# Mutating a nanobody against a Saprospira cyclophilin-like fold protein

The target was a cyclophilin-like fold protein from Saprospira.

Target sequence: MQFQLVNERFMLHGRLFDNAWANALSQELPLKQLLVEDYAGCEKIMRRPKKLQSAQALGGHAARAGELCYYAPWGNLCLFYKDFRYADGLLLLGQVHEPAQSWSSIDDIYFDFQLIH

Starting nanobody sequence: QVQLQESGGGLVQPGGSLTLSCAASGYDDDILATGWFRQAPGKENEGVAAITLDGDFTTYADSVKGRFTISRDNAKDTVYLRMNSLKPEDTAIYYCASTDRRGRRMFDPNYWGQGTQVTVSS

Here is the predicted structure of the unmutated complex.
Amino acid sequence: MQFQLVNERFMLHGRLFDNAWANALSQELPLKQLLVEDYAGCEKIMRRPKKLQSAQALGGHAARAGELCYYAPWGNLCLFYKDFRYADGLLLLGQVHEPAQSWSSIDDIYFDFQLIH
Amino acid sequence: QVQLQESGGGLVQPGGSLTLSCAASGYDDDILATGWFRQAPGKENEGVAAITLDGDFTTYADSVKGRFTISRDNAKDTVYLRMNSLKPEDTAIYYCASTDRRGRRMFDPNYWGQGTQVTVSS
Repeated sequence: MQFQLVNERFMLHGRLFDNAWANALSQELPLKQLLVEDYAGCEKIMRRPKKLQSAQALGGHAARAGELCYYAPWGNLCLFYKDFRYADGLLLLGQVHEPAQSWSSIDDIYFDFQLIH
Repeated sequence: QVQLQESGGGLVQPGGSLTLSCAASGYDDDILATGWFRQAPGKENEGVAAITLDGDFTTYADSVKGRFTISRDNAKDTVYLRMNSLKPEDTAIYYCASTDRRGRRMFDPNYWGQGTQVTVSS
């Protein structure tokens, strides 16, 4: 499945992988007016009011730049622009195609998160 | 402000059990998780276990998996650490700690208790 993160100034493209947690996210798209915040100089986070649900057991992941992840303990979507060490509860959902340098400066900006055909 | 009070520490023989309690007060809306850290003499502080505020996620250090259990009582704002099969290397000061939204992950505490001593010795 392919997606966009889009507003008046930016358009980012990516794909969701074929796994239960990524599928759970896709069933909630589109998400309108999703605030994208910089976090700790390593990732962009998108906070959500409710957590995703899936029957698949939680695991962990060591994120790489460009990856879209879900951090289950906080219920946040995480878009990494730098590699990050393994974290229990961090789940790989997909990746953004654009190089991290083109979007790593984004902070406090709203985006629509939507699937594309 | 957030205050954390530990209790339940003490002296126990190897193979024994203890349950630590952490009572919290002065919570604000931003607390996301509470957990336990420990510091043995001459060692760095290490995360032991943590639980989310709603109780749906727990994490443990590899060295305590299968022996320690973290839990919470939401009605009393209290977090427990049940420690079974204690070993001499578990001897440390155990600190309750809480993480708010500024924490990147569950082991990034912003608030600390005073600590309680656990000693495992024959």

All structures and binding effects described here were predicted by computation, and none was measured.

## 1. M106I and D108E

Together, M106I and D108E in the nanobody's CDR3 ranked better than the starting design, giving a new baseline. I106 kept methionine's backbone hydrogen bond to target Y71 and its contact with target W74, but no longer met target P73 (numbering is sequential along each chain). D108 had lacked a steady partner, whereas the longer E108 formed a salt bridge with target R85. The extra reach plausibly helped, although this candidate did not separate the mutations.

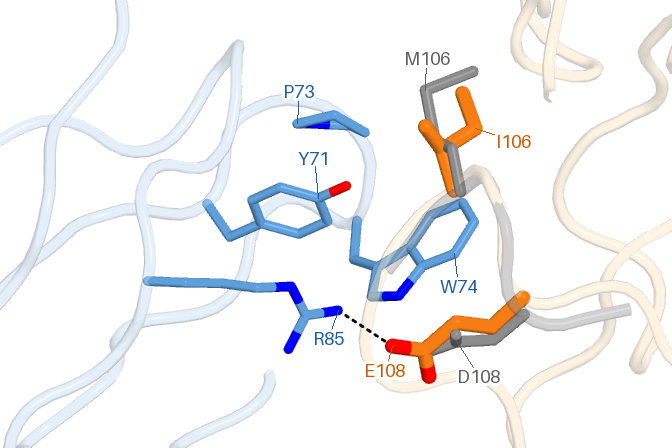
M106I and D108E, with old side chains in gray, new ones in orange, and target Y71, P73, W74 and R85 in blue. These views use one predicted model apiece and draw its polar contacts as dashes; the text follows the consensus of the predictions, so the two can differ.

## 2. R104Y

R104Y, also in CDR3, was predicted to weaken binding and was dropped. Like arginine, tyrosine lay against target Y39, E43 and F84, and it added a hydrogen bond to E43. However, binder positions 102 and 104 both lost backbone hydrogen bonds to target Y39, which may have outweighed the gain.

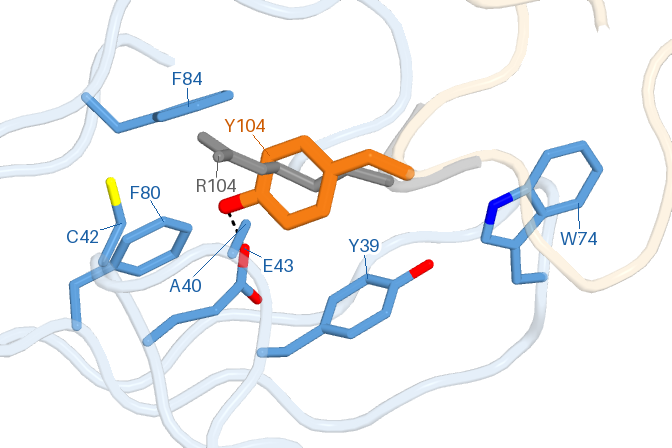
R104Y among target Y39, A40, E43, W74 and F84.

## 3. D54Q, R104Y and R105Y

Combining D54Q in CDR2 with R104Y and R105Y was superior by the score, and all three entered the baseline. Y105 replaced arginine's salt bridge to target E43 with a hydrogen bond, kept the contacts with target Y71 and F84, and reached Y39 and A87 as well. Such aromatic surroundings should suit a ring with a polar tip.

Binder Y104 now hydrogen-bonded to target E37 and lay along Y39, I45 and R47, while D54Q removed a salt bridge to target K51. Since R104Y alone had ranked worse, R105Y was a likely contributor, though it was not isolated.

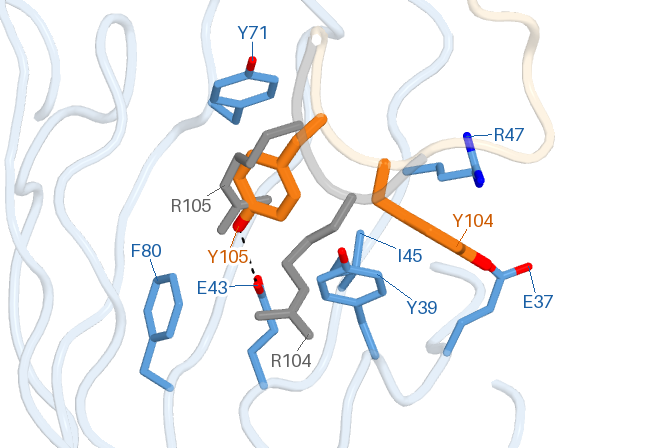
R104Y and R105Y with target E37, Y39, E43, I45, R47 and Y71.

## 4. F57G

The CDR2 mutation F57G ranked far worse than the baseline. Phenylalanine had covered target L58, P73, D88 and G89, and with glycine the nanobody could not be placed reliably. Losing the ring probably removed a hydrophobic anchor, and glycine may also have loosened the loop.

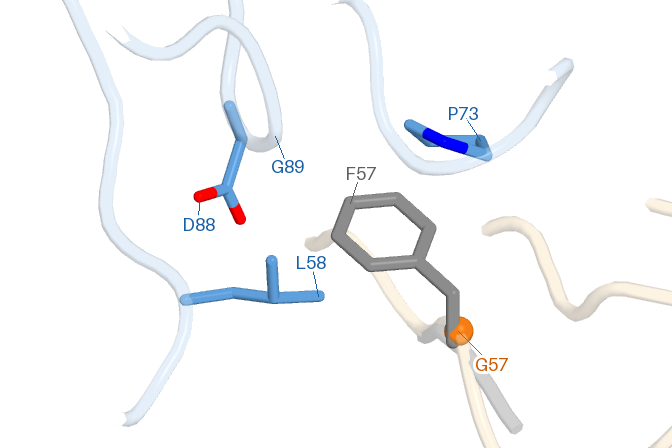
F57G overlaid on the baseline pose, with target L58, P73, D88 and G89.

## 5. Y105A

Y105A was predicted to destabilize the complex greatly. Of tyrosine's partners, alanine retained only target Y71, and the neighbouring binder Y104 lost its hold on target E37, I45 and R47. New contacts elsewhere did not compensate, suggesting that the Y105 side chain was a major support of the interface.

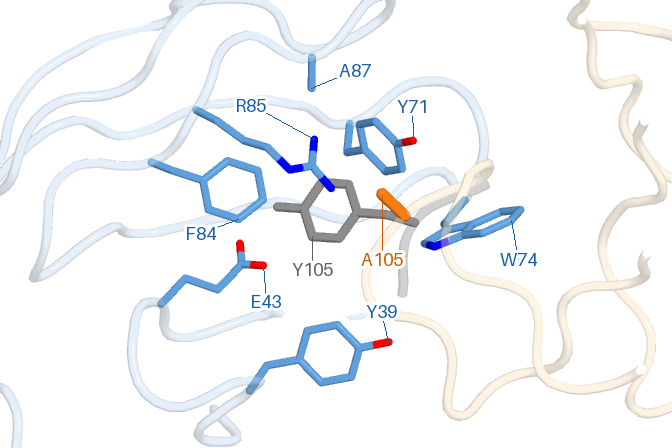
Y105A beside target Y39, E43, Y71, F84 and A87.

## 6. L32H, Y105L and I106T

A candidate carrying L32H in CDR1, Y105L and I106T was far inferior by the score. The pose shifted, with L105 taking over the backbone bond to target Y71 and T106 left without a lasting contact. H32 only grazed target W74, against which leucine had rested. The loss could not be assigned to any one mutation.

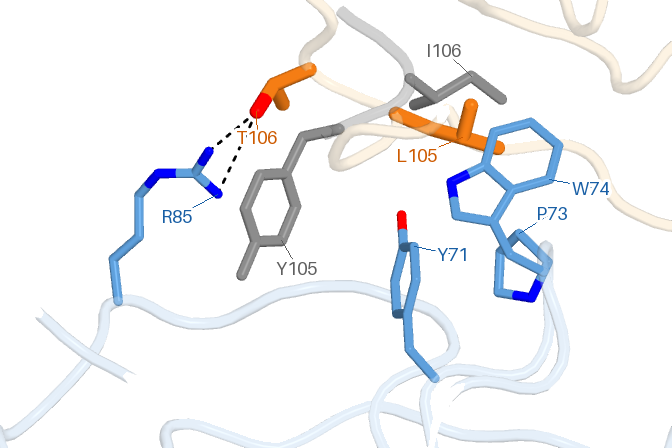
Y105L and I106T, with the old binder overlaid on the new pose, near target Y71, P73, W74 and R85.

## 7. Y105H

Predicted binding weakened sharply with Y105H. Histidine still met target Y71 and F84, but lost the contacts with Y39 and A87 and the hydrogen bond to E43. An aromatic ring alone was apparently insufficient, and tyrosine's length and hydroxyl seemed better suited to spanning this site.

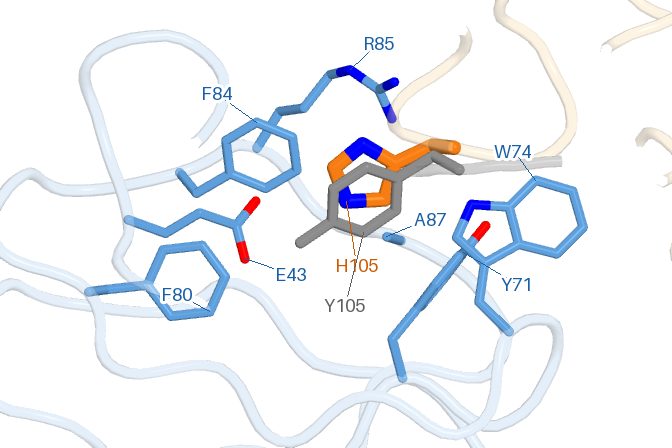
Y105H with target E43, Y71, F84 and A87.

## 8. I106L

I106L ranked worse, so isoleucine stayed. Leucine preserved the backbone bond to target Y71 and the contact with W74, and both it and binder T52 gained contact with target P73. The contacts therefore did not explain the decline. Isoleucine's branching near the backbone may have suited the loop's shape better.

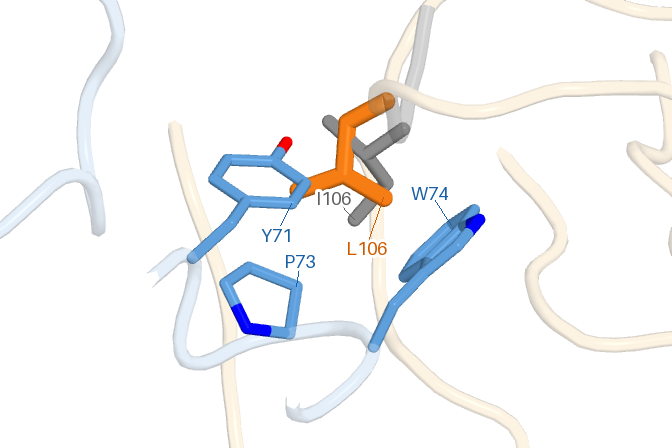
I106L against target Y71, P73 and W74.

## 9. T52I

With T52I in CDR2, the candidate ranked far worse. Threonine had only brushed target P73 and W74, yet isoleucine left the model without a dependable binding pose. There may have been too little room for the larger side chain, or the hydroxyl may have supported the loop.

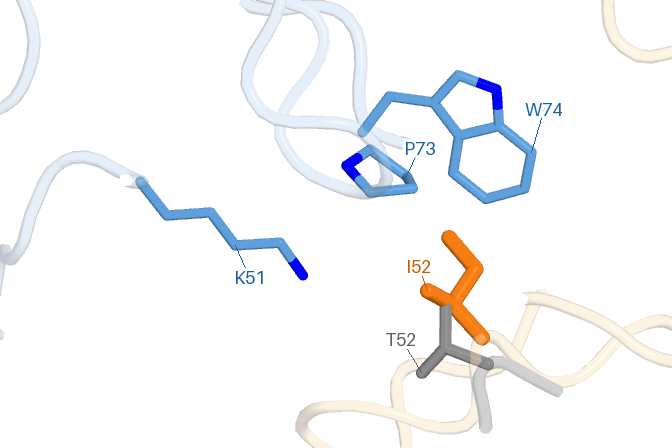
T52I overlaid on the baseline pose, near target K51, P73 and W74.

## 10. G103S

G103S in CDR3 was predicted to strengthen binding and joined the baseline. Serine made the same backbone hydrogen bond to target W74 as glycine, while binder E108 lost some packing against target Y39. No new contact accounted for the gain, though serine might have restrained a flexible loop.

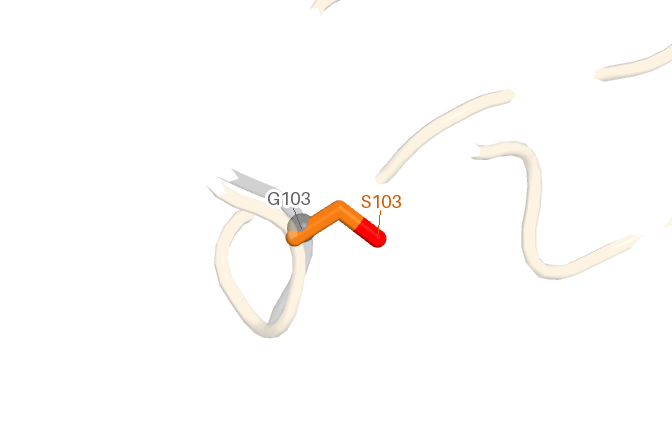
G103S, with no target residue near enough to be drawn.

## 11. L32M, Y104W and I106K

The combination of L32M, Y104W and I106K was far inferior to the baseline by the score. No trustworthy pose emerged, so the new contacts were unknown. Binder L32 and I106 had both rested against target W74, and a charged lysine beside that ring was a reasonable suspect, but either accompanying mutation could have contributed.

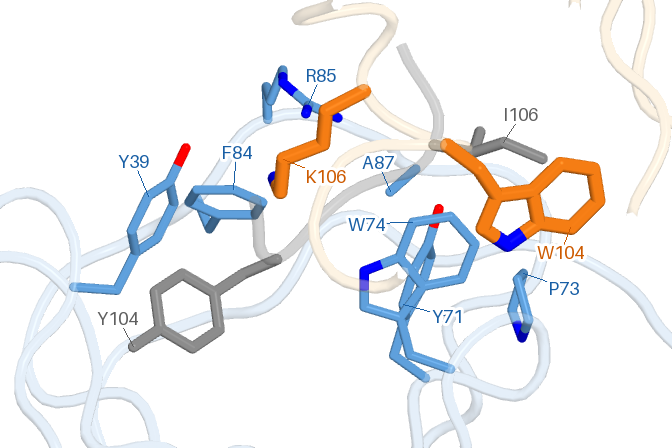
Y104W and I106K overlaid on the baseline pose, with target Y39, Y71, W74 and F84.

## 12. Y104G

Y104G was predicted to stabilize the complex and was carried forward. It gave up tyrosine's hydrogen bond to target E37 and its packing along Y39, I45 and R47. In exchange, glycine formed backbone hydrogen bonds to target Y39 and W74. As with the second candidate, a well-placed main chain here appeared to matter more than side-chain contacts.

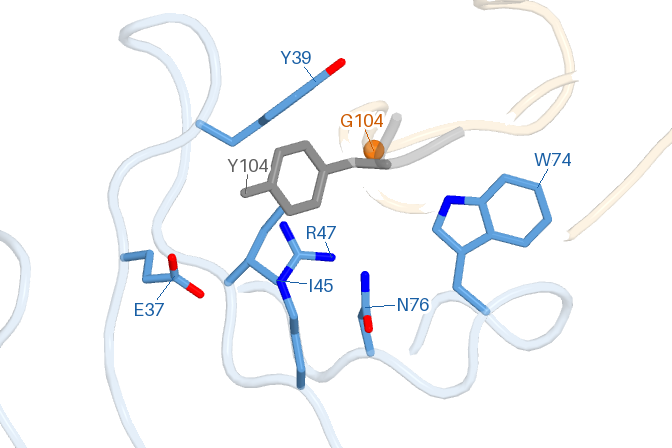
Y104G with target E37, Y39, I45, R47 and W74.

## 13. I106M

Restoring the original methionine through I106M ranked far worse. Like leucine, it kept the interactions with target Y71 and W74 and added P73, so the contacts again offered no explanation. This reversal did isolate a preference for isoleucine in this baseline, perhaps because its shorter, stiffer side chain cost less to hold in place.

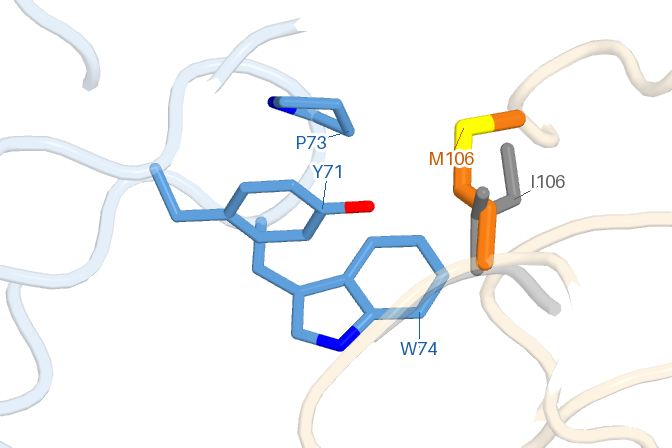
I106M beside target Y71, P73 and W74.

## 14. T58S

T58S in CDR2 left the ranking essentially unchanged, and the baseline kept threonine. Both residues made only glancing contact with target D88, consistent with the methyl group contributing little.

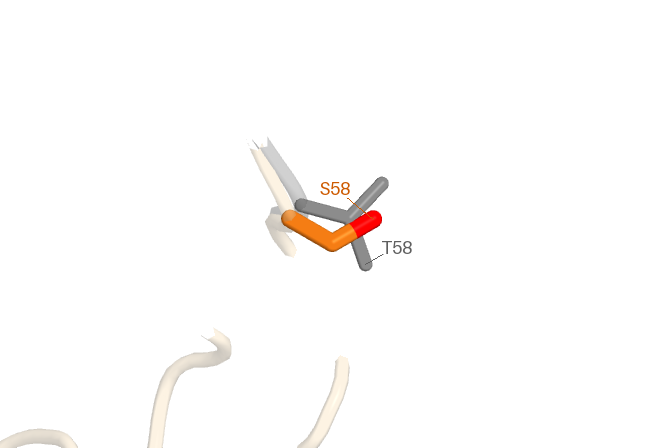
T58S, with no target residue within drawing distance.

## 15. L32I

Weaker binding was predicted for L32I, which was not retained. Both isomers lay against target W74, so the contacts gave no clear reason. Moving the branch point may have worsened the fit to the indole ring.

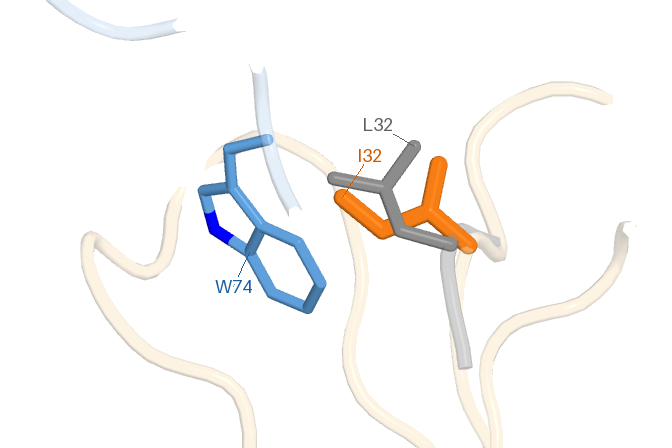
L32I next to target W74.

## 16. I106H

I106H was predicted to destabilize the complex severely. Isoleucine had bonded to target Y71 through the backbone and leaned against W74, whereas histidine yielded no reliable pose. A polar ring was probably a poor match for a position where even leucine and methionine had ranked worse.

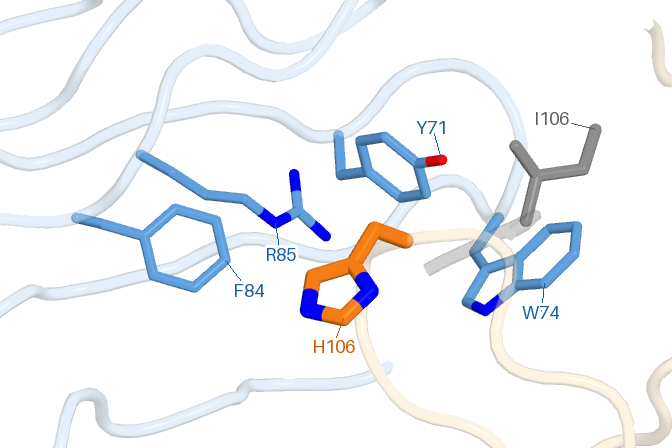
I106H overlaid on the baseline pose, with target Y71, W74, F84 and R85.

## 17. D56Y and G104R

Pairing D56Y in CDR2 with G104R ranked far worse. Y56 lost aspartate's salt bridge to target K51 and found no steady replacement. R104 touched target Y39 and kept the backbone bond to W74, but lost the one to Y39. The salt bridge from binder E108 to target R85 also disappeared. Any of these losses could have mattered.

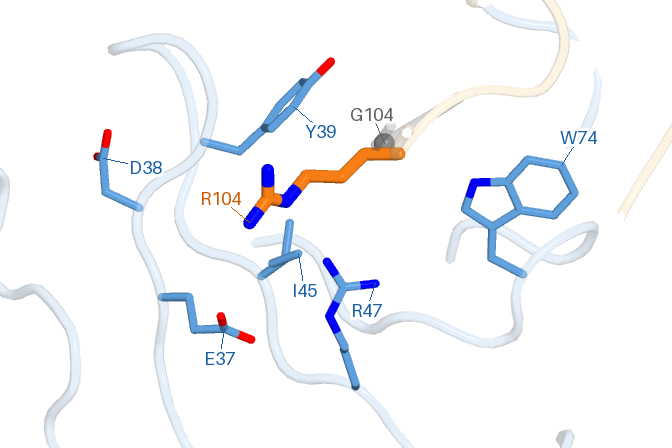
G104R with target E37, Y39, I45, R47 and W74.

## The best design and what the predictions favored

Candidate 12 was the best overall and ranked far better than the starting nanobody, from which it differed by D54Q, G103S, R104G, R105Y, M106I and D108E.

Final sequence: QVQLQESGGGLVQPGGSLTLSCAASGYDDDILATGWFRQAPGKENEGVAAITLQGDFTTYADSVKGRFTISRDNAKDTVYLRMNSLKPEDTAIYYCASTDRRSGYIFEPNYWGQGTQVTVSS

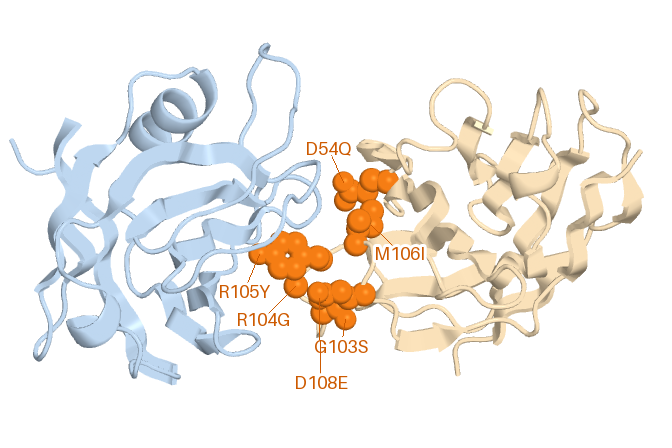
The final complex, with the target in pale blue, the binder in pale orange and side chains that differ from the start as orange spheres.

In this confidently modelled interface, the predictions favored binder Y105 among target Y39, Y71 and F84, hydrogen-bonded to E43, and binder F57 over the patch around target L58 and P73. Against target W74 they favored particular aliphatic shapes: isoleucine at binder position 106 and leucine at 32.

Small residues did best at binder positions 103 and 104, where serine and glycine allowed backbone bonding to target W74 and, from 104, to Y39. Acidic side chains at binder positions 56 and 108 paired with target K51 and R85, although neither was tested alone.

The predictions argued against shrinking binder F57 or Y105, putting isoleucine at 52 or 32, or replacing I106, even with a similar hydrophobic residue. Extra contacts alone were a poor guide, as side-chain shape and backbone placement appeared to count for more.